Target, a DUF2442 domain-containing protein: MSIPRLLKVTPREDRSLVLEYDSGERKVFDVNPYISGSWYGELGEIPYFNTVSVVSGGSGIAWPHGQDIAPHDLYELSVSC

Starting minibinder: MSKLISEFKYEYNRLGFLTRKKIEKEVDGEFSEEKLLKTVKVVIDLVGDYYGELMELARELKKILEEQ

Computed backbone of the complex, before any changes:
Amino acid sequence: MSIPRLLKVTPREDRSLVLEYDSGERKVFDVNPYISGSWYGELGEIPYFNTVSVVSGGSGIAWPHGQDIAPHDLYELSVSC
Amino acid sequence: MSKLISEFKYEYNRLGFLTRKKIEKEVDGEFSEEKLLKTVKVVIDLVGDYYGELMELARELKKILEEQ
Repeated sequence: MSIPRLLKVTPREDRSLVLEYDSGERKVFDVNPYISGSWYGELGEIPYFNTVSVVSGGSGIAWPHGQDIAPHDLYELSVSC
Repeated sequence: MSKLISEFKYEYNRLGFLTRKKIEKEVDGEFSEEKLLKTVKVVIDLVGDYYGELMELARELKKILEEQ
């Protein structure tokens, strides 16, 4: 099953992401469980967390230093809203 | 041993592409059994425990490889 194209990511103050897909789906992904270790721990700082963007033409998201989350996980583990 | 390495590689490949590129940069190379000990050490340092299967496999491999 292919993953729809991601059109927009909106970070929230609770460190979740609102994901809007070209399928019309709107989903929320909780990043908090990932925020540990030397790489992902940086996401705990809200100003940096807010720098997230859609990358690779809608295949996924990333933060400026290269933290990402696998597109399959992003879509499958998020919840519809 | 080869089963354990295969399971680790499967979980490793479920990481995001850019995160794998960061790991490759720290290891100075693509995934290989020759660099496996260095790879598991980098994974343990960079990635949090939420990737539970990956971290369990990495720690087990690290223990085995350091006994060699």

All structures and binding outcomes here are computed predictions, not measurements.

## Mutant 1

Problem: The claim is that L46M/Y51H is predicted to bind better than the starting design. Agree or disagree?

Solution: Agree, and it becomes the running best. M46 keeps leucine's packing and backbone hydrogen bond with target W39, and adds a backbone bond with target S38. H51 gives up tyrosine's contact with target Y34, while binder V47 gains one with target Y40. Neither substitution can be credited alone.

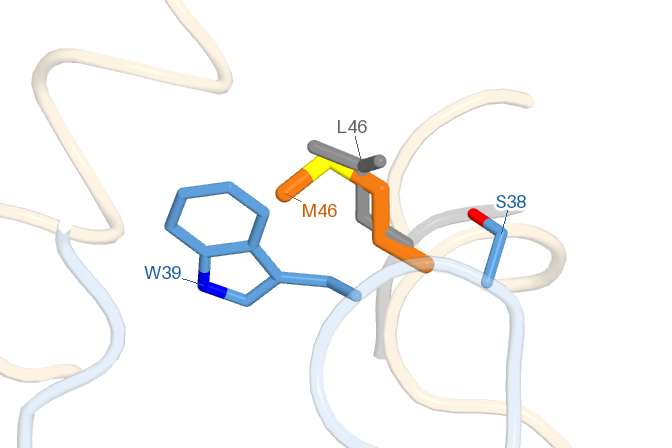
L46M beside target S38 and W39, with the old side chain gray, the new one orange and target residues blue. Each close-up shows one of several predicted models, with close polar atoms joined by dashes; some don't hold up in repeat predictions, and the text doesn't count them.

## Mutant 2

Problem: Is R14E predicted to improve on the running best?

Solution: No, it is a large step backward. Binder R14 forms a salt bridge with target D73, whereas the mutant has no reliable bound pose. Placing glutamate near that aspartate plausibly turns attraction into repulsion.

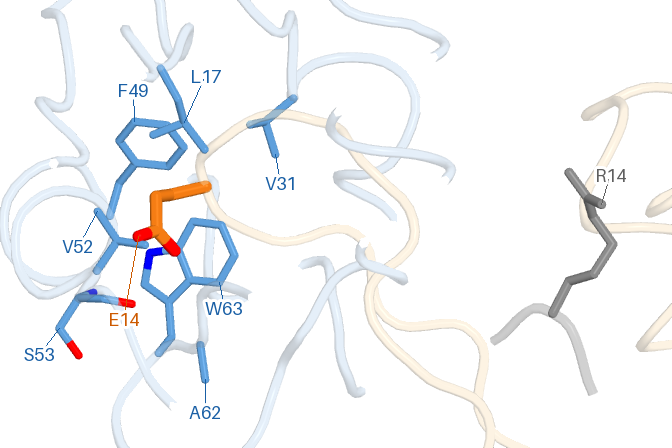
R14E laid onto the earlier pose, with target residues including F49, V52 and W63.

## Mutant 3

Problem: Evaluate the effect of G16N on predicted affinity.

Solution: Predicted affinity falls sharply. Binder G16 lies in a loop that grazes target D68, I69 and A70, and with asparagine the binder cannot be placed confidently. So close an approach may leave little room for a side chain.

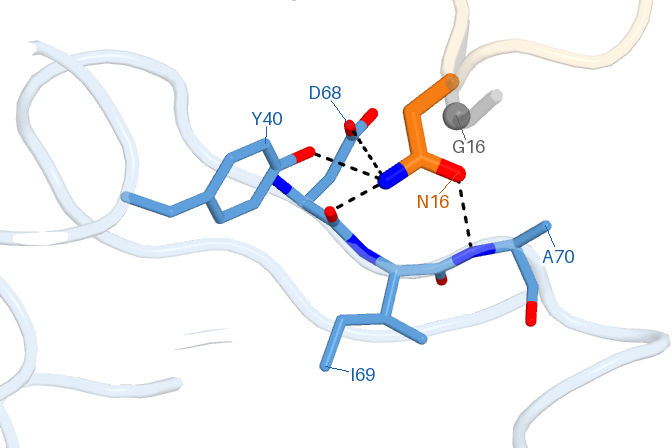
G16N with target Y40, D68, I69 and A70.

## Mutant 4

Problem: How would you describe the impact of M46Y on modelled binding?

Solution: Negative, most likely. Y46, in the binder's third helix, still rests against target W39 but loses the backbone hydrogen bonds with target S38 and W39. Binder H51 gains contact with target Y34, apparently too little compensation. The rigid ring may hold the two backbones apart.

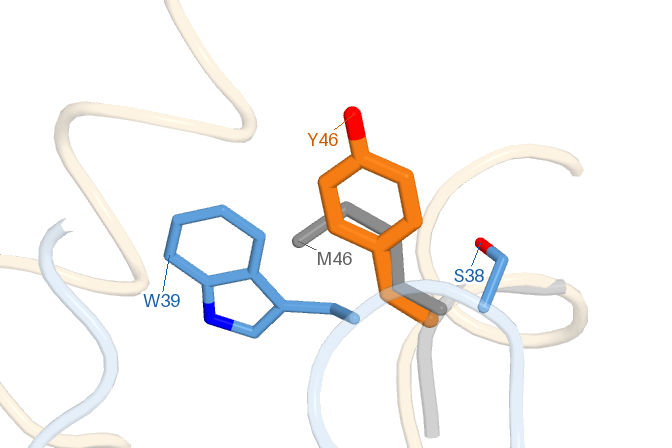
M46Y with target S38 and W39.

## Mutant 5

Problem: Is K22R/G48Q predicted to hold onto the target as well as the running best does?

Solution: No, its predicted hold is far weaker. Binder K22 lies against target W39, and loop residue G48 skims target S36 and G37. The mutant yields no dependable pose, so contacts cannot show which substitution is responsible.

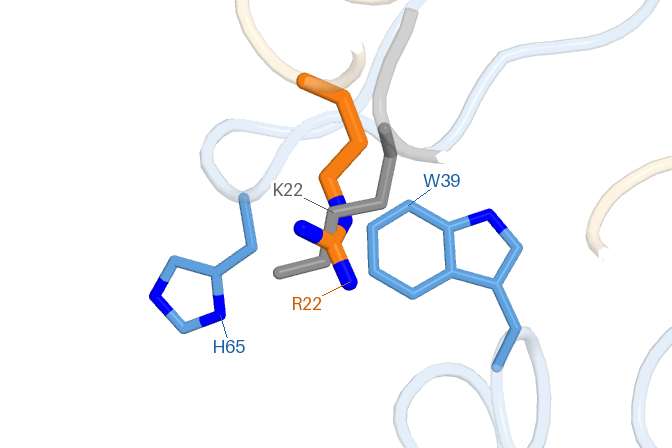
K22R with target W39 and H65.

## Mutant 6

Problem: Is T19S expected to enhance or reduce affinity?

Solution: It is expected to reduce it. T19, in the binder's second helix, hydrogen-bonds to target W39, Y40 and D68 and packs against Y40. Serine retains those bonds but loses the packing, and binder Y50 loses contact with target Y34. New bonds to the target backbone at D68 and Y40 do not compensate, suggesting that threonine's methyl group helps seat the helix.

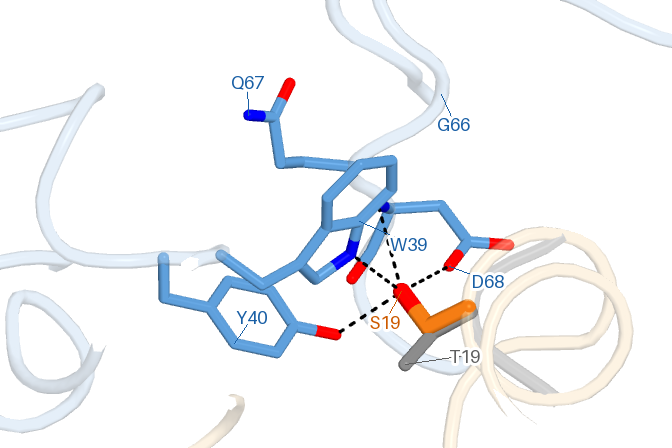
T19S with target W39, Y40 and D68.

## Mutant 7

Problem: The claim is that T19Y/G48F is predicted to outbind the running best. Agree or disagree?

Solution: Disagree; predicted binding is far worse, and no convincing pose emerges. Tyrosine is probably too large to reproduce threonine's bonds to target W39, Y40 and D68, and phenylalanine may crowd target S36 and G37. Either could be responsible.

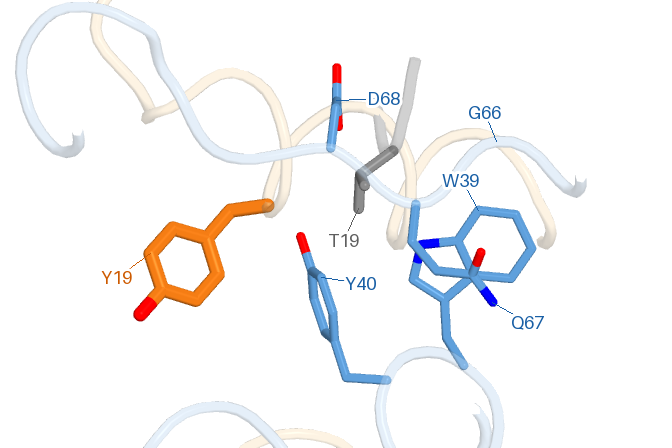
T19Y laid onto the earlier pose, with target W39, Y40 and D68.

## Mutant 8

Problem: Is R14M/G16E/D45T a predicted improvement on the running best?

Solution: No, it is a major setback, and the binder's placement becomes uncertain. M14 cannot form a salt bridge with target D73, E16 would bring negative charge near target D68, and T45 replaces an aspartate that hydrogen-bonds to target S38. These possible costs cannot be separated.

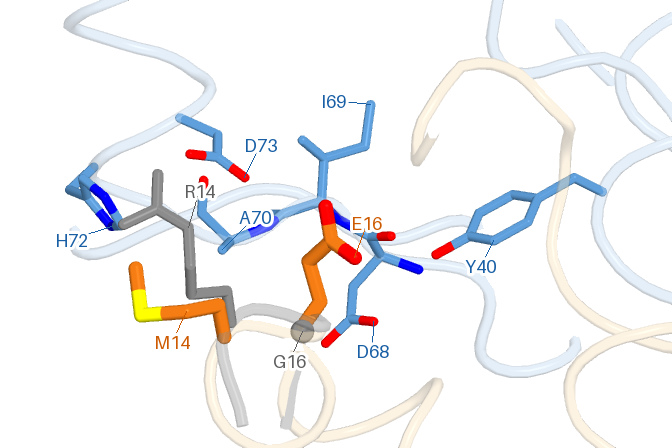
R14M/G16E laid onto the earlier pose, with target D68, A70, H72 and D73.

## Mutant 9

Problem: Evaluate the effect of L18N/K22Q/V47L on computed affinity.

Solution: Computed affinity increases, making this the running best. N18 preserves leucine's contacts with target G66 and D68, and its amide adds a hydrogen bond to the G66 backbone. Q22 still lies against target W39, and L47 against target Y40. Binder R14 trades its salt bridge with target D73 for contact with target H72, while binder T19 stops packing against Y40. The added bond may help, but its contribution is not isolated.

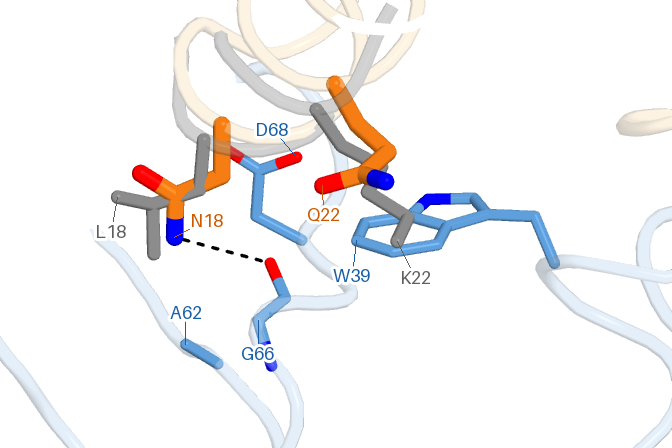
L18N/K22Q with target W39, A62, G66 and D68.

## Mutant 10

Problem: What impact does R14A/N18S/M46R have on modelled binding?

Solution: Strongly negative, most likely. A14 loses arginine's hydrogen bond and packing with target H72. S18 hydrogen-bonds to target G66 and D68 but no longer packs against D68. R46 stays on target W39, but bonds to target S38 through its side chain instead of its backbone. Each change may contribute.

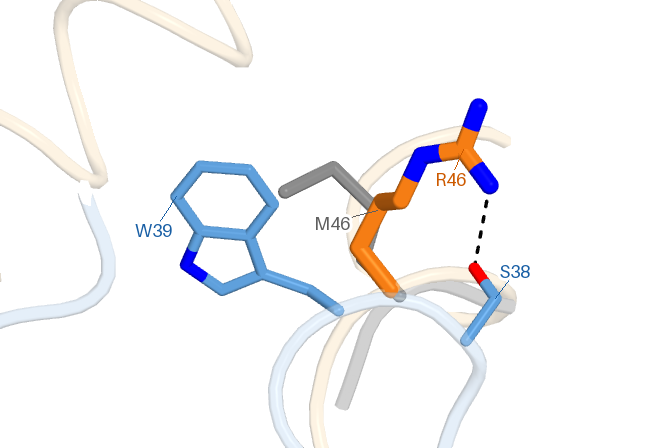
M46R with target S38 and W39.

## Mutant 11

Problem: Does F17S/T19V/G48S hold on as well as the running best in the prediction?

Solution: No, its predicted grip is much poorer, with no trustworthy pose. Valine resembles threonine in shape but lacks the hydroxyl for bonding to target W39, Y40 and D68. That is a plausible cause, although changing binder F17, whose backbone bonds to D68, or the loop glycine could also matter.

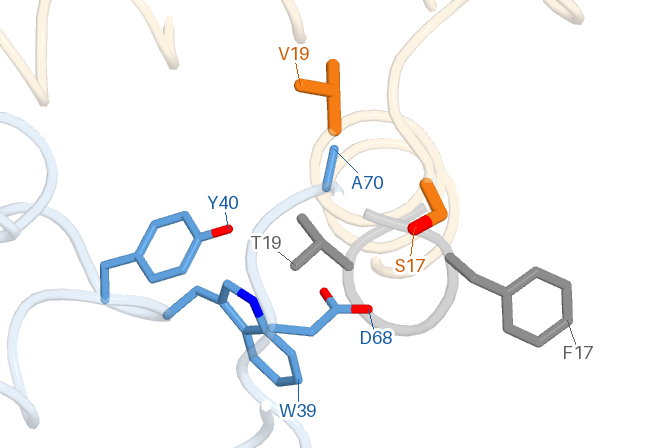
F17S/T19V laid onto the earlier pose, with target W39, Y40, D68 and A70.

## Mutant 12

Problem: Is D45S/M46W expected to be affinity-enhancing or affinity-reducing?

Solution: It is expected to be strongly reducing. S45 keeps its backbone pairing with target S38 but loses aspartate's other bonds there. W46 stays against target W39 but loses its backbone bond with S38, and binder N18 stops packing against target G66. Together, the substitutions appear to loosen the hold around S38.

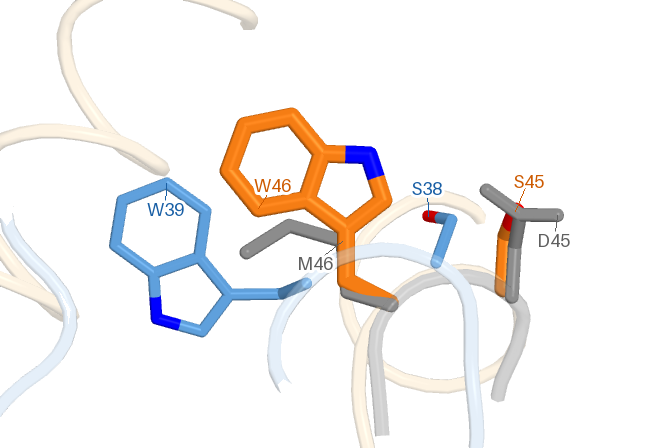
D45S/M46W with target S38 and W39.

## Mutant 13

Problem: The claim is that N18D/L47F is a better predicted binder than the running best. Agree or disagree?

Solution: Disagree; it is predicted to bind worse. D18 cannot donate asparagine's hydrogen bond to the target G66 backbone, and it sets a negative charge beside target D68. F47 retains leucine's contacts with target S36 and Y40. This points toward N18D without proving it responsible.

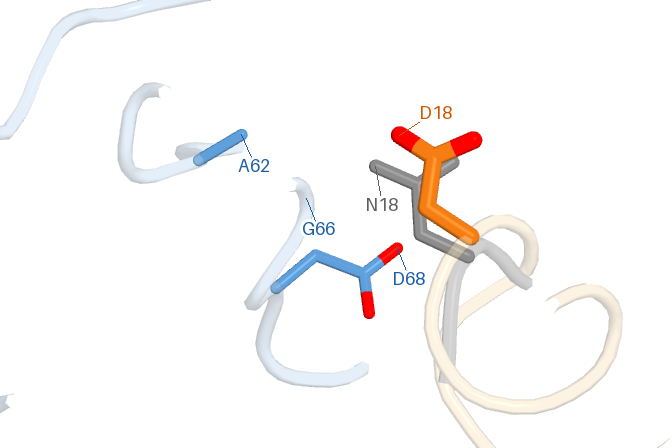
N18D with target A62, G66 and D68.

## Mutant 14

Problem: Evaluate the effect of D45Q/L47Q on predicted affinity.

Solution: Predicted affinity decreases. Of aspartate's bonds to target S38, Q45 retains only the backbone pairing. Q47 keeps leucine's contacts with target S36 and Y40, though a polar amide may suit that aromatic ring less well. The cost could come from either position.

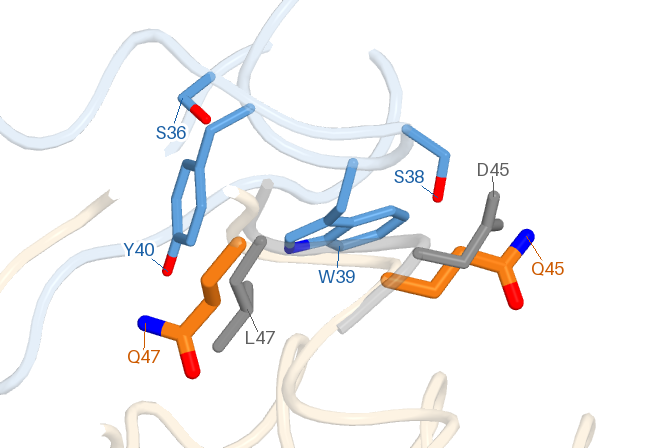
D45Q/L47Q with target S36, S38, W39 and Y40.

## Mutant 15

Problem: How would you describe the impact of Y50S on computed binding?

Solution: Positive, most likely, and this becomes the running best. S50 still touches target Y34, though it loses tyrosine's backbone bond to target S36. Neighbouring binder H51 now packs against target Y34 and Y40. A smaller side chain may let the loop settle so that the histidine reaches both rings.

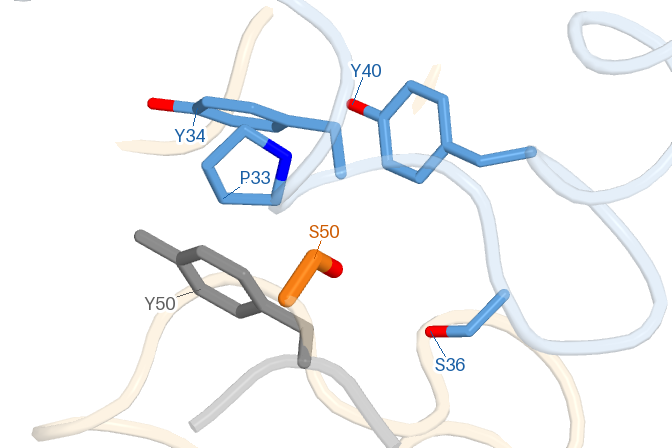
Y50S with target P33, Y34, S36 and Y40.

## Mutant 16

Problem: Is G16Y/L47Q predicted to keep as firm a hold as the running best?

Solution: No, it is predicted to hold on far less well. Y16 makes new packing with target G60 and D68 through P71. However, Q47 only brushes target S36, G37 and Y40, and binder T19 and H51 lose their packing against the target's aromatic rings. The tyrosine may lever the binder away, although glutamine may contribute too.

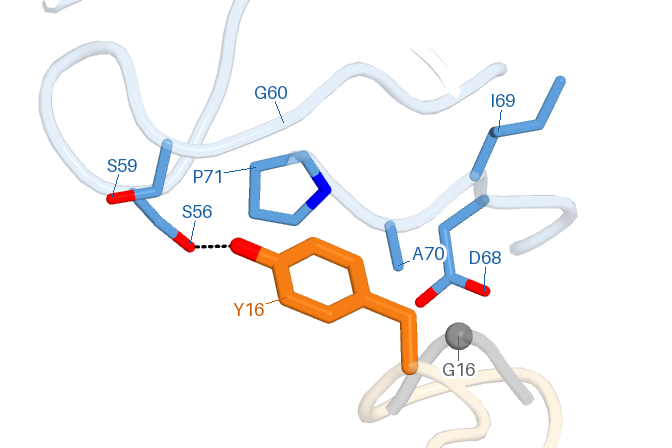
G16Y with target G60, D68, I69, A70 and P71.

## Mutant 17

Problem: Is L15I/L47M expected to raise or lower affinity?

Solution: It is expected to do neither, so the running best stands. I15, like leucine, only grazes target A70, and M47 preserves the contacts with target S36 and Y40. Binder T19 and M46 gain contacts with Y40, without evident benefit. These similar hydrophobic side chains seem tolerated together.

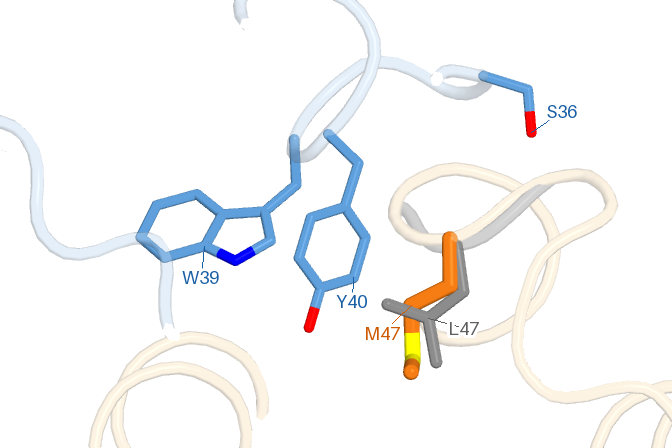
L47M with target S36, W39 and Y40.

## Mutant 18

Problem: The claim is that Q22R is predicted to bind better than the running best. Agree or disagree?

Solution: Disagree; predicted binding is about equal, and Q22 stays. Both side chains lie against target W39, probably through their methylene groups, although binder L47 loses its backbone bond to target S36. This tolerance casts suspicion on G48Q in mutant 5, albeit in a different sequence background.

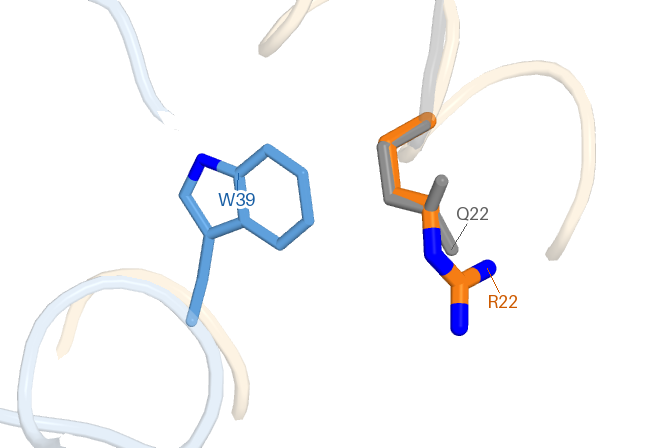
Q22R with target W39.

## What the target wants

The overall best design is mutant 15, which carries L18N/K22Q/L46M/V47L/Y50S/Y51H and is predicted to bind far better than the start.

Its sequence: MSKLISEFKYEYNRLGFNTRKQIEKEVDGEFSEEKLLKTVKVVIDMLGDSHGELMELARELKKILEEQ

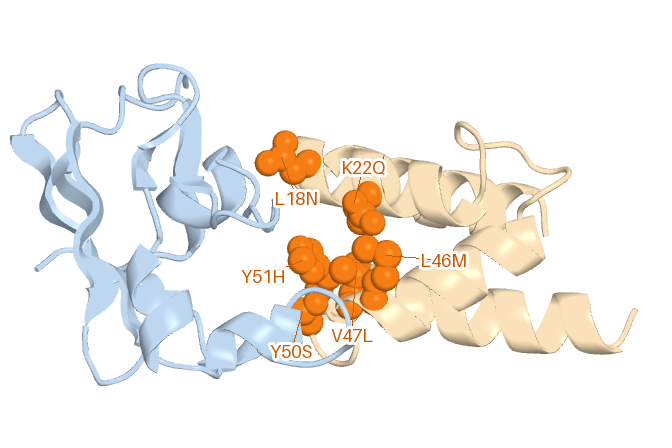
The final complex, with the target pale blue, the binder pale orange and side chains that differ from the start as orange spheres.

The predictions favor a binder that engages both target D68 and the target stretch from Y34 to Y40. The binder backbone at positions 17 to 19 hydrogen-bonds to D68. Position 19 prefers threonine, with both its hydroxyl and its methyl, while asparagine at 18 reaches the target G66 backbone. Arginine at 14 meets target H72 or D73, and position 22 accepts several long side chains against target W39.

Further along the binder, the predictions favor aspartate at 45 for target S38, flexible methionine at 46 for W39, and leucine or methionine at 47 for Y40. A small serine at 50 goes with H51 reaching target Y34 and Y40.

They disfavor acidic residues at binder positions 14 and 18, aromatic rings at 46, and replacing T19, G16 or G48. The evidence for positions 18, 45, 47 and 48 is less certain, because it comes only from combined substitutions.